# Reshaping a minibinder against a Prunus B3 domain protein

A phenylalanine on a loop near the amino terminus marked one edge of the target site. Beside it lay a largely nonpolar patch, bordered by an aspartate, a histidine and several arginines. The target was a TF-B3 domain-containing protein from Prunus, possibly just one domain of it, and the binder was a helical miniprotein of 73 residues.

Target sequence: MWRVPANPSPFRNVWEIRKTLTTSDVGQNVSRTSSRLLLNTHMVKKSLLPYWSSRLINRVESQEGAAVTIYDCNTSSQHHLTFKYWKSSRTYVLIKKWNREFVRRRQLKAGDEIGFFWDVHRLMLMFSVLGRAGHQLPSFA

Starting binder: EEKYSPEVIALLKLREIMRQARAGNDPSSDIYFSMYRRAWRRVFRRDGGGARRARAADEDEDEEEERRRRRRR

The two are predicted to dock like this:
């Protein structure tokens, strides 16, 4: 139990929230309703809410949502979005700038896998691209 | 292939160690926590070079970026 992991290269378990992006998440239909990232409600409840104050949870559930900082671990950059709970669908979302700050900037496509975890020390959401679907497609040889 | 800077790699390694230590009720978990905090400071030391109120200026820059995009359209 006092040991460094034997294979530290894969940081799989660090990314407690994972999602394979849908066409809607990447704005395939460039409507205003597709400029958001839906997050799995169970994962958010398990991996984010236990670390959040009641004040932050109330703001996430409010009409305006909560401003959050997201650190992109691949590019070492900070991004500011809104984290909100949509009561009608009982789901959590990242909105306001999701398309510009992530989909367009990182060229995210449906089938790509991304991950998040919450960092309690900086009070920010850590982000990484975990896999690219297009990387596998031209495998003809 | 997505890559991490050396500073981010160190941070992620320590977070994984810390996660495993907590899962095993390792009494050294506080030590790993302290190491994680120090590694984290190294990651953010390269964020801008200046530790001033430039964050408000970055928000103004975002506003200018949106105005520029609107003008082009």
């Amino acid at each position: 139990m006092w040991r460094v992991p034997a294979n530290p290269s894969p940081f799989r378990n660090v990314w407690e929230i994972r999602k394979t992006l849908t066409t809607s998440d990447v704005g395939q239909n460039v409507s205003r309703t597709s400029s958001r990232l839906l997050l799995n409600t169970h994962m958010v409840k398990k991996s984010l809410l236990p670390y959040w104050s009641s004040r932050l949870i109330n703001r996430v559930e409010s009409q305006e949502g909560a401003a959050v900082t997201i650190y992109d671990c691949n590019t070492s950059s900070q991004h500011h979005l809104t984290f909100k709970y949509w009561k009608s669908s009982r789901t959590y979302v990242l909105i306001k700038k999701w398309n510009r700050e992530f989909v367009r900037r990182r060229q995210l496509k449906a089938g790509d896998e991304i991950g998040f975890f919450w960092d309690v020390h900086r009070l920010m959401l850590m982000f990484s691209v975990l896999g690219r679907a297009g990387h596998q497609l031209p495998s003809f040889a | 292939e997505e890559k991490y800077s050396p500073e981010v790699i160190a941070l992620l390694k320590l977070r994984e160690i810390m996660r495993q230590a907590r899962a095993g009720n390792d009494p050294s978990s506080d030590i790993y926590f302290s190491m994680y905090r120090r590694a984290w400071r190294r990651v953010f030391r390269r964020d801008g070079g200046g530790a001033r109120r430039a964050r408000a200026a970055d928000e103004d820059e975002d506003e200018e970026e949106e105005r520029r995009r609107r003008r082009r359209r």

All structures and effects on binding described here were computed, so they are plausible estimates rather than measurements.

At the start, the binder's opening loop reached target Arg106 and Arg132. Its first helix covered target Phe11, Trp15 and Phe117, while its second ran past target Asp119, His121 and Arg122. Each design introduced substitutions into the template, meaning the best binder so far, and was compared with it.

1. With Lys13Met + Phe33Glu + Phe44Tyr, predicted affinity improved greatly. In the first helix, Met13 kept the lysine's contact with target Phe11, now without a charge beside the ring. In the second, Glu33 added a hydrogen bond to target His121. Tyr44 gave up packing against target Tyr71, Gln78 and Met124 but hydrogen-bonded to target Arg122. The binder shifted, and its Asp47 bonded to target Tyr71. The new polar pairings plausibly helped, although no substitution could be credited alone. This design became the template.

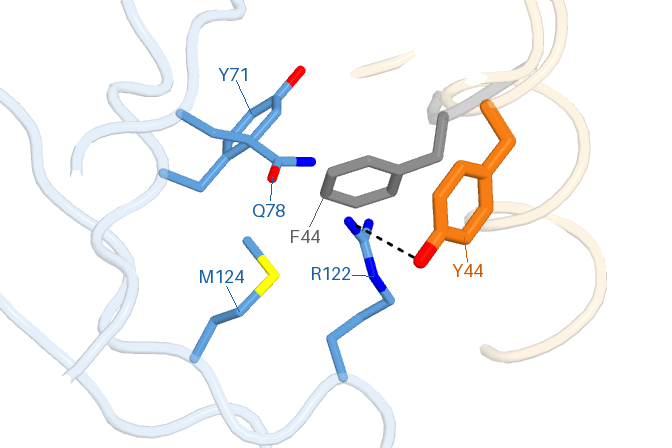
Phe44Tyr, with the old side chain in gray, the new one in orange, and target Tyr71, Gln78, Arg122 and Met124 in blue. Throughout, dashed lines are the polar contacts of just the one model drawn; the description keeps to bonds found in a majority of the models.

2. Met18Gln + Tyr36Phe + Trp40Leu brought a predicted loss of affinity. Binder Tyr36 and Trp40, in the second helix, had both hydrogen-bonded to target Asp119, and the tryptophan had also rested against target Tyr71, Arg122, Met124 and Met126. Neither new side chain could donate such a bond, and neither held a contact as the binder docked differently. Binder position 18 lay off the interface throughout, so the lost aromatic donors were the likelier cause. The template was retained.

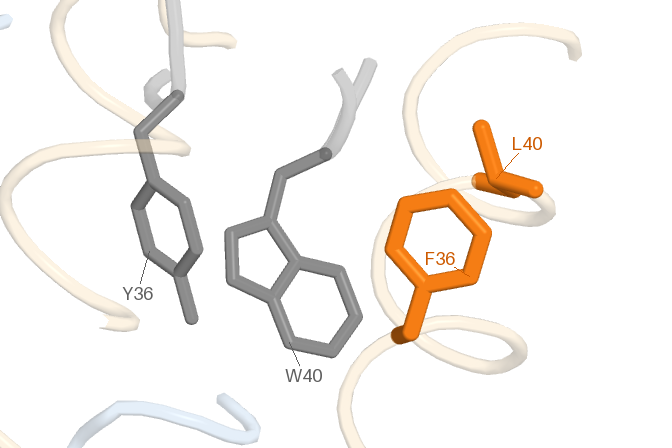
Trp40Leu and Tyr36Phe, with the old binder superimposed on the new pose.

3. Carrying Arg15Glu + Glu65Asp + Glu66Asp, the binder was predicted to attach far less firmly, and it could not be placed reliably. Arg15 of the first helix had lain against target Val14 and Phe117 and bonded to the backbone of target Trp118. A glutamate there may have been repelled by nearby target Glu16 and Asp119. The other two substitutions were conservative and affected third-helix residues with no lasting contact. None was kept.

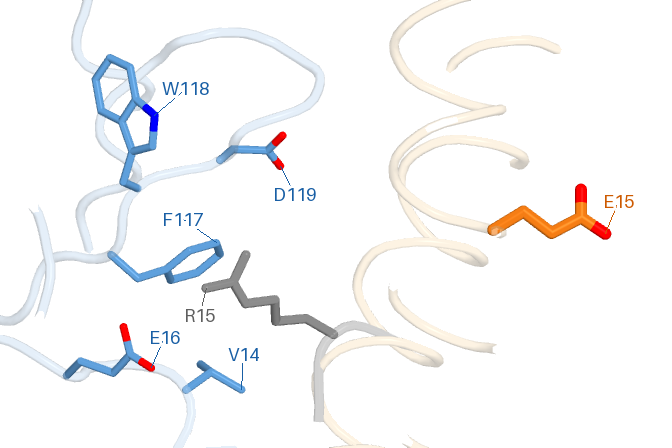
Arg15Glu, overlaid on the earlier pose near target Val14, Glu16, Phe117, Trp118 and Asp119.

4. Glu1Asn + Glu2Asp was modelled as binding more tightly than the template. In the opening loop, Glu1 had lacked a steady partner, whereas Asn1 made a backbone hydrogen bond with target Arg106. Asp2 preserved the salt bridges to target Arg106 and Arg132 and the packing against target Val129, and added a backbone bond with target Asn74. The shorter acid may have drawn the loop closer while still matching the target's positive charge. Both substitutions entered the template.

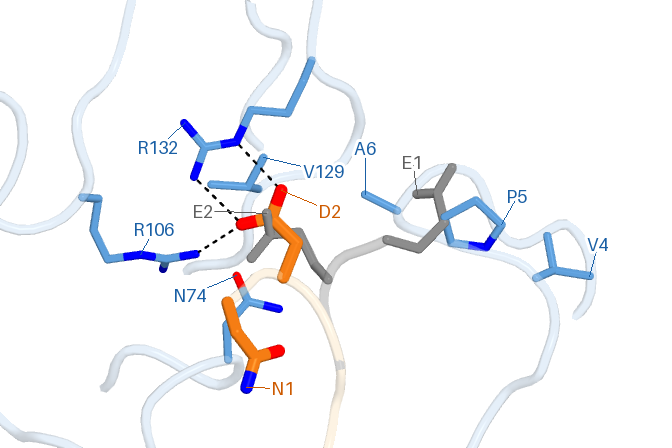
Glu2Asp and Glu1Asn beside target Asn74, Arg106, Val129 and Arg132.

5. With Leu12Ile + Arg55Gln, computed affinity was roughly maintained. Leu12 of the first helix had nestled among target Phe11, Trp15 and Phe117, while isoleucine met target Trp15 and Cys73. As the binder shifted, its Tyr4 left target Phe11 and its Arg15 gained a salt bridge to target Glu16. Binder loop position 55 stayed unengaged. The patch apparently accepted either aliphatic shape, and the template was unchanged.

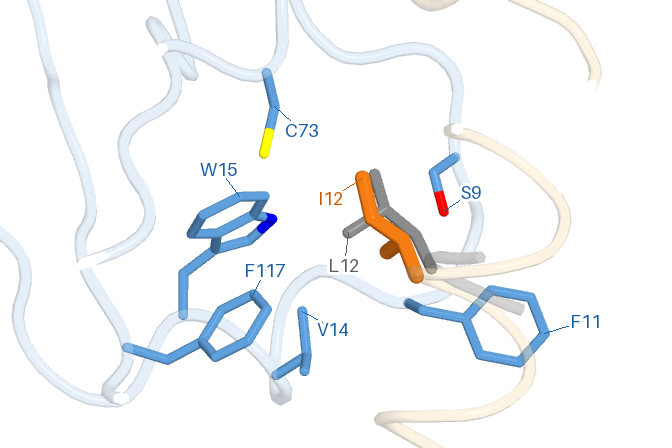
Leu12Ile among target Phe11, Trp15, Cys73 and Phe117.

6. For Asp47Asn + Arg55Gln, the prediction suggested little effect on affinity. In the second helix, Asn47 retained the aspartate's hydrogen bond to target Tyr71 and its contact with target Ser76. An amide can also donate hydrogen bonds, and this one gained a bond to that serine's backbone, with no evident benefit. Binder Gln55 again found no partner, and the template stood.

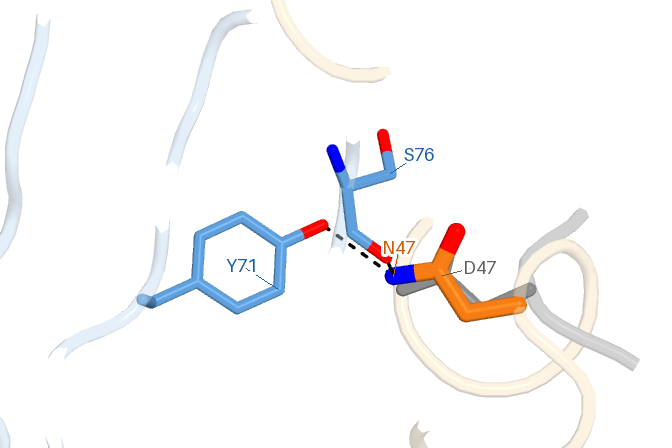
Asp47Asn beside target Tyr71 and Ser76.

7. Bearing Leu12His + Arg19Phe + Arg69Met, the binder was expected to hold far less firmly, and no dependable arrangement emerged. Histidine put a polar ring where Leu12 had met three target aromatics. Phenylalanine could not reproduce binder Arg19's salt bridge to target Glu16 or its bond to the backbone of target Asn13. Either first-helix change could have been responsible, whereas Arg69 in the third helix had no stable contact to lose. The design was discarded.

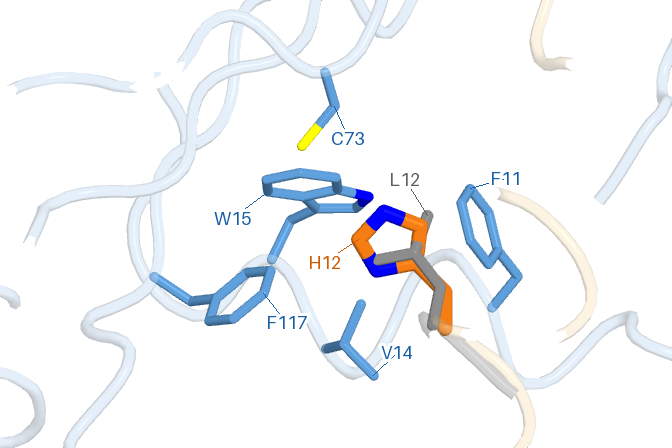
Leu12His with target Phe11, Val14, Trp15, Cys73 and Phe117.

8. Tyr36Arg + Arg55Tyr + Glu59Asn was modelled as binding more loosely than the template. Arg36 lost the tyrosine's bond to target Asp119 and its packing against target His121, while the two loop positions remained out of contact. The shifted binder gained some contacts, including its Leu11 with target Phe117, but its Tyr4 left target Phe11 and Asn74. Although arginine can pair with aspartate, opposite charge was seemingly no replacement for a well-placed phenol. The template was kept.

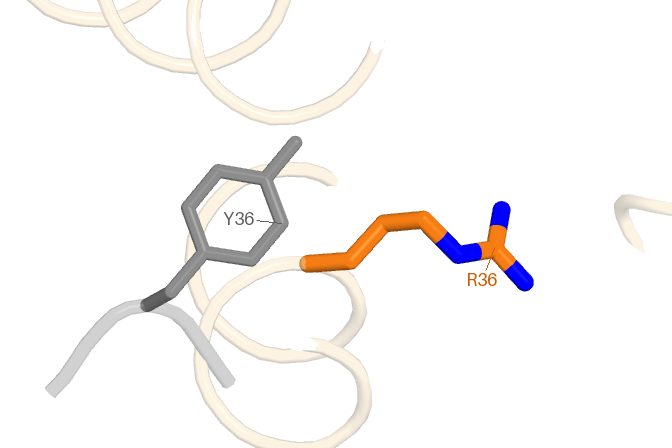
Tyr36Arg, with the old binder superimposed on the new pose.

9. With Ile17Leu + Arg37Lys + Asp58Gly, predicted affinity improved. Lys37 in the second helix leaned on target His121 just as the arginine had. Binder positions 17, in the first helix, and 58, in a loop, made no persistent contact before or after. The pose moved, bringing binder Arg53 against target Gln78, but the contacts did not clearly explain the gain. All three substitutions were carried forward.

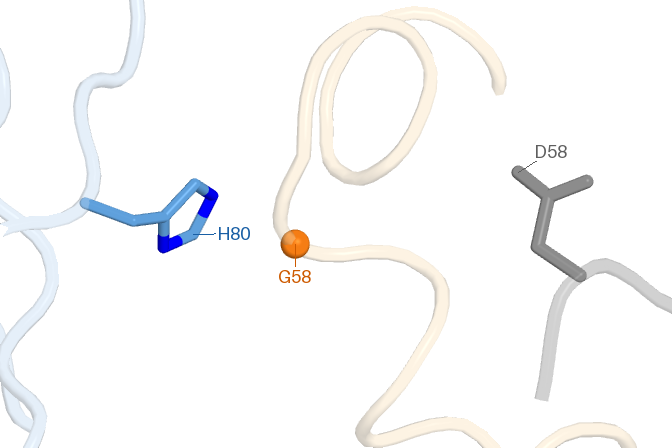
Asp58Gly near target His80, with the old binder superimposed on the new pose.

10. Asp2Ser + Lys3Asn + Arg52Glu brought a large predicted loss of affinity and left the binder's placement uncertain. Its loop residues Lys3 and Arg52 had only grazed the target, whereas Asp2 had bridged target Arg106 and Arg132. Neutral serine could not supply that charge pairing, which made it the leading suspect, though the charge reversal at position 52 may have contributed. The template remained.

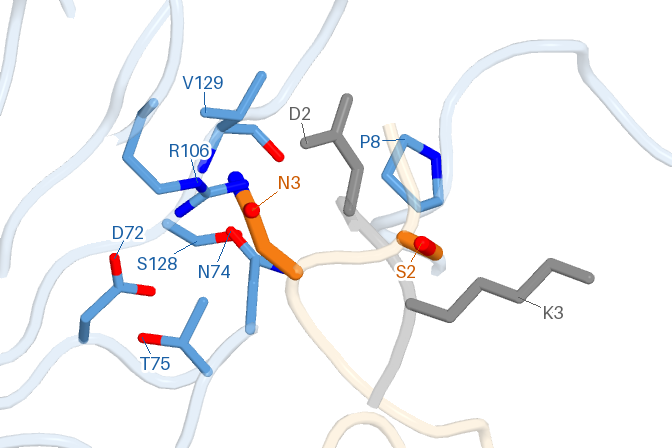
Asp2Ser and Lys3Asn, overlaid on the earlier pose near target Asn74, Arg106 and Val129.

11. Carrying Leu11Glu + Val43Phe, the binder was predicted to attach much less firmly. Its Leu11, in the first helix, had lightly brushed target Met126, and its Val43, in the second, target Tyr71. The replacements instead met target Phe11 and Pro10, respectively. Packing was lost between binder Tyr4, Val8 and Tyr36 and their respective target partners Asn74, Cys73 and Asp119. Added charge or bulk may therefore have displaced the helices. Neither substitution was kept.

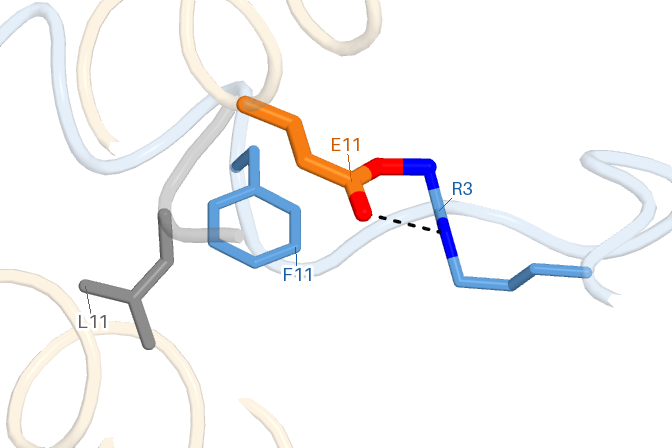
Leu11Glu near target Arg3 and Phe11, with the old binder superimposed on the new pose.

12. Asp2Gly + Arg19Gln was computed to bind far more loosely than the template, with no trustworthy docking. Glycine removed the carboxylate facing target Arg106 and Arg132 and probably made the loop more flexible. Binder Arg19 had rested against target Asn13. The result echoed design 10 in implicating the acid, but design 7 had also replaced Arg19, so the blame could have been shared. The template was retained.

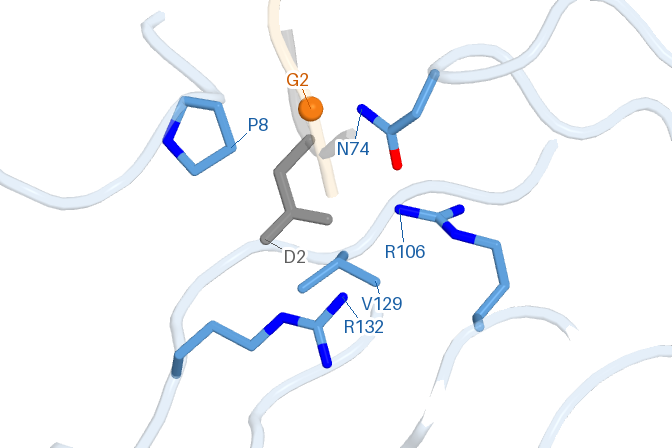
Asp2Gly, overlaid on the earlier pose near target Asn74, Arg106, Val129 and Arg132.

13. With Arg15Tyr + Tyr44Leu + Asp47Gln, predicted affinity stayed about level. Tyr15 still covered target Val14 and Phe117 but lost the bond to the backbone of target Trp118. Leu44 gave up the bond to target Arg122, while Gln47 kept the one to target Tyr71. A new salt bridge from binder Arg19 to target Glu16 may have compensated. Arginine thus seemed dispensable at binder position 15, suggesting that design 3 had suffered from introducing an acid. The template stood.

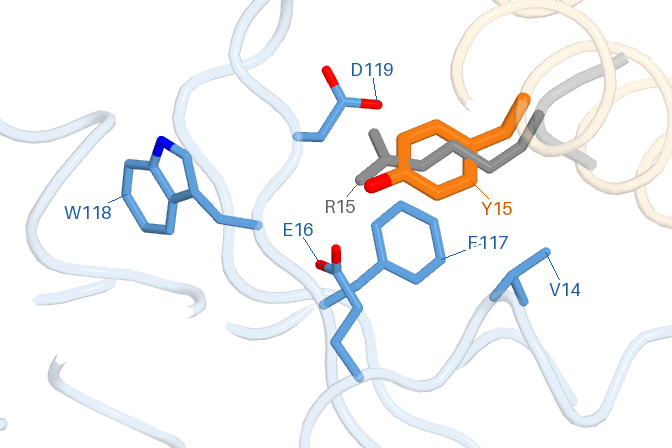
Arg15Tyr beside target Val14, Glu16, Phe117, Trp118 and Asp119.

14. For Glu16Ala + Gln20Glu, the computed effect on affinity was negligible. In the first helix, binder Glu16 had only skimmed target Asn13 and Val14, and alanine remained marginally near the valine. Position 20 held no contact in either form. Binder Arg19 exchanged target Asn13 for a salt bridge with target Glu16, while binder Arg53 left target Gln78. These changes may have balanced, and neither substitution was adopted.

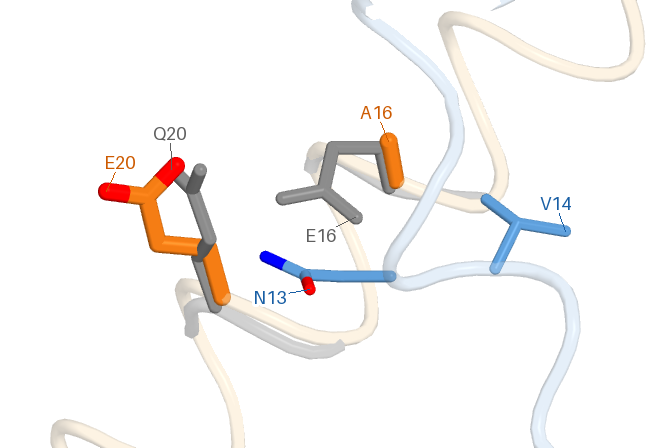
Glu16Ala and Gln20Glu near target Asn13 and Val14.

15. Bearing Glu16Ala + Ala54Asn, the binder was expected to attach about as firmly as before. Its Ala16 again lay at the fringe, by target Val14, and loop position 54 stayed free. Binder Arg15 and Arg19 both engaged target Glu16, perhaps because the binder's own neighbouring acid was gone. The added contacts brought no clear advantage, so the template was unchanged.

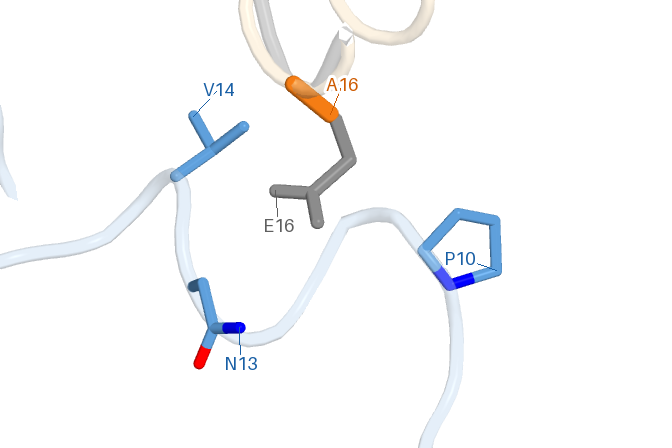
Glu16Ala near target Pro10, Asn13 and Val14.

16. Glu16Ala + Asp60Ser was practically indistinguishable from the template in predicted affinity. Ala16 scarcely reached target Val14, and neither residue at loop position 60 engaged the target. Binder Arg19 again bridged to target Glu16, while binder Trp40 and Arg53 lost packing against target Asp119 and Gln78, respectively. Three similar outcomes suggested that the binder's Glu16 contributed little. The template was kept.

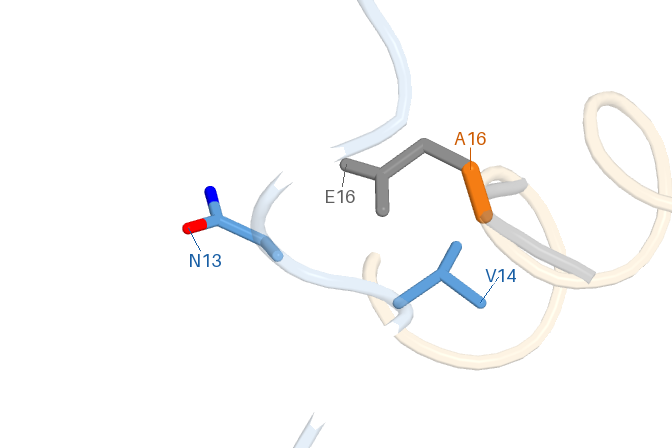
Glu16Ala beside target Asn13 and Val14.

The best binder overall was design 9, which carried Glu1Asn + Glu2Asp + Lys13Met + Ile17Leu + Phe33Glu + Arg37Lys + Phe44Tyr + Asp58Gly. It was predicted to bind far better than the starting sequence, through a confidently modelled interface.

Final binder: NDKYSPEVIALLMLRELMRQARAGNDPSSDIYESMYKRAWRRVYRRDGGGARRARAAGEDEDEEEERRRRRRR

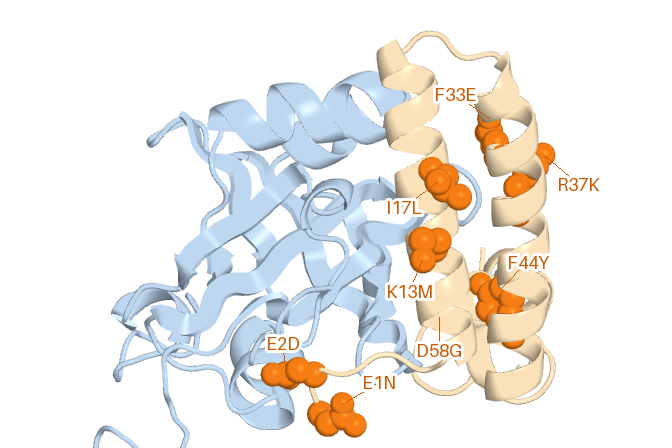
The whole final complex, with the target in pale blue, the binder in pale orange and the side chains that differ from the start as orange spheres.

The predictions favored a binder that held this target in three places. In the opening loop, they favored an acid at position 2 facing target Arg106 and Arg132, best seen as aspartate alongside Asn1, with Tyr4 bonded to target Ser128. In the first helix, they favored leucine or isoleucine at 12 on the aromatic patch, and arginine or tyrosine at 15 across target Val14 and Phe117. In the second, they favored the aromatic donors Tyr36 and Trp40 at target Asp119. Binder Met13, Glu33 and Tyr44 helped as a group, while positions 16, 44 and 47 tolerated the alternatives later tried.

The predictions disfavored designs that removed the binder's acid at 2 or its aromatic donors, placed histidine at 12 or glutamate at 11 or 15, enlarged Val43, or replaced Arg19. Because these substitutions always came in combinations, each warning remained an inference.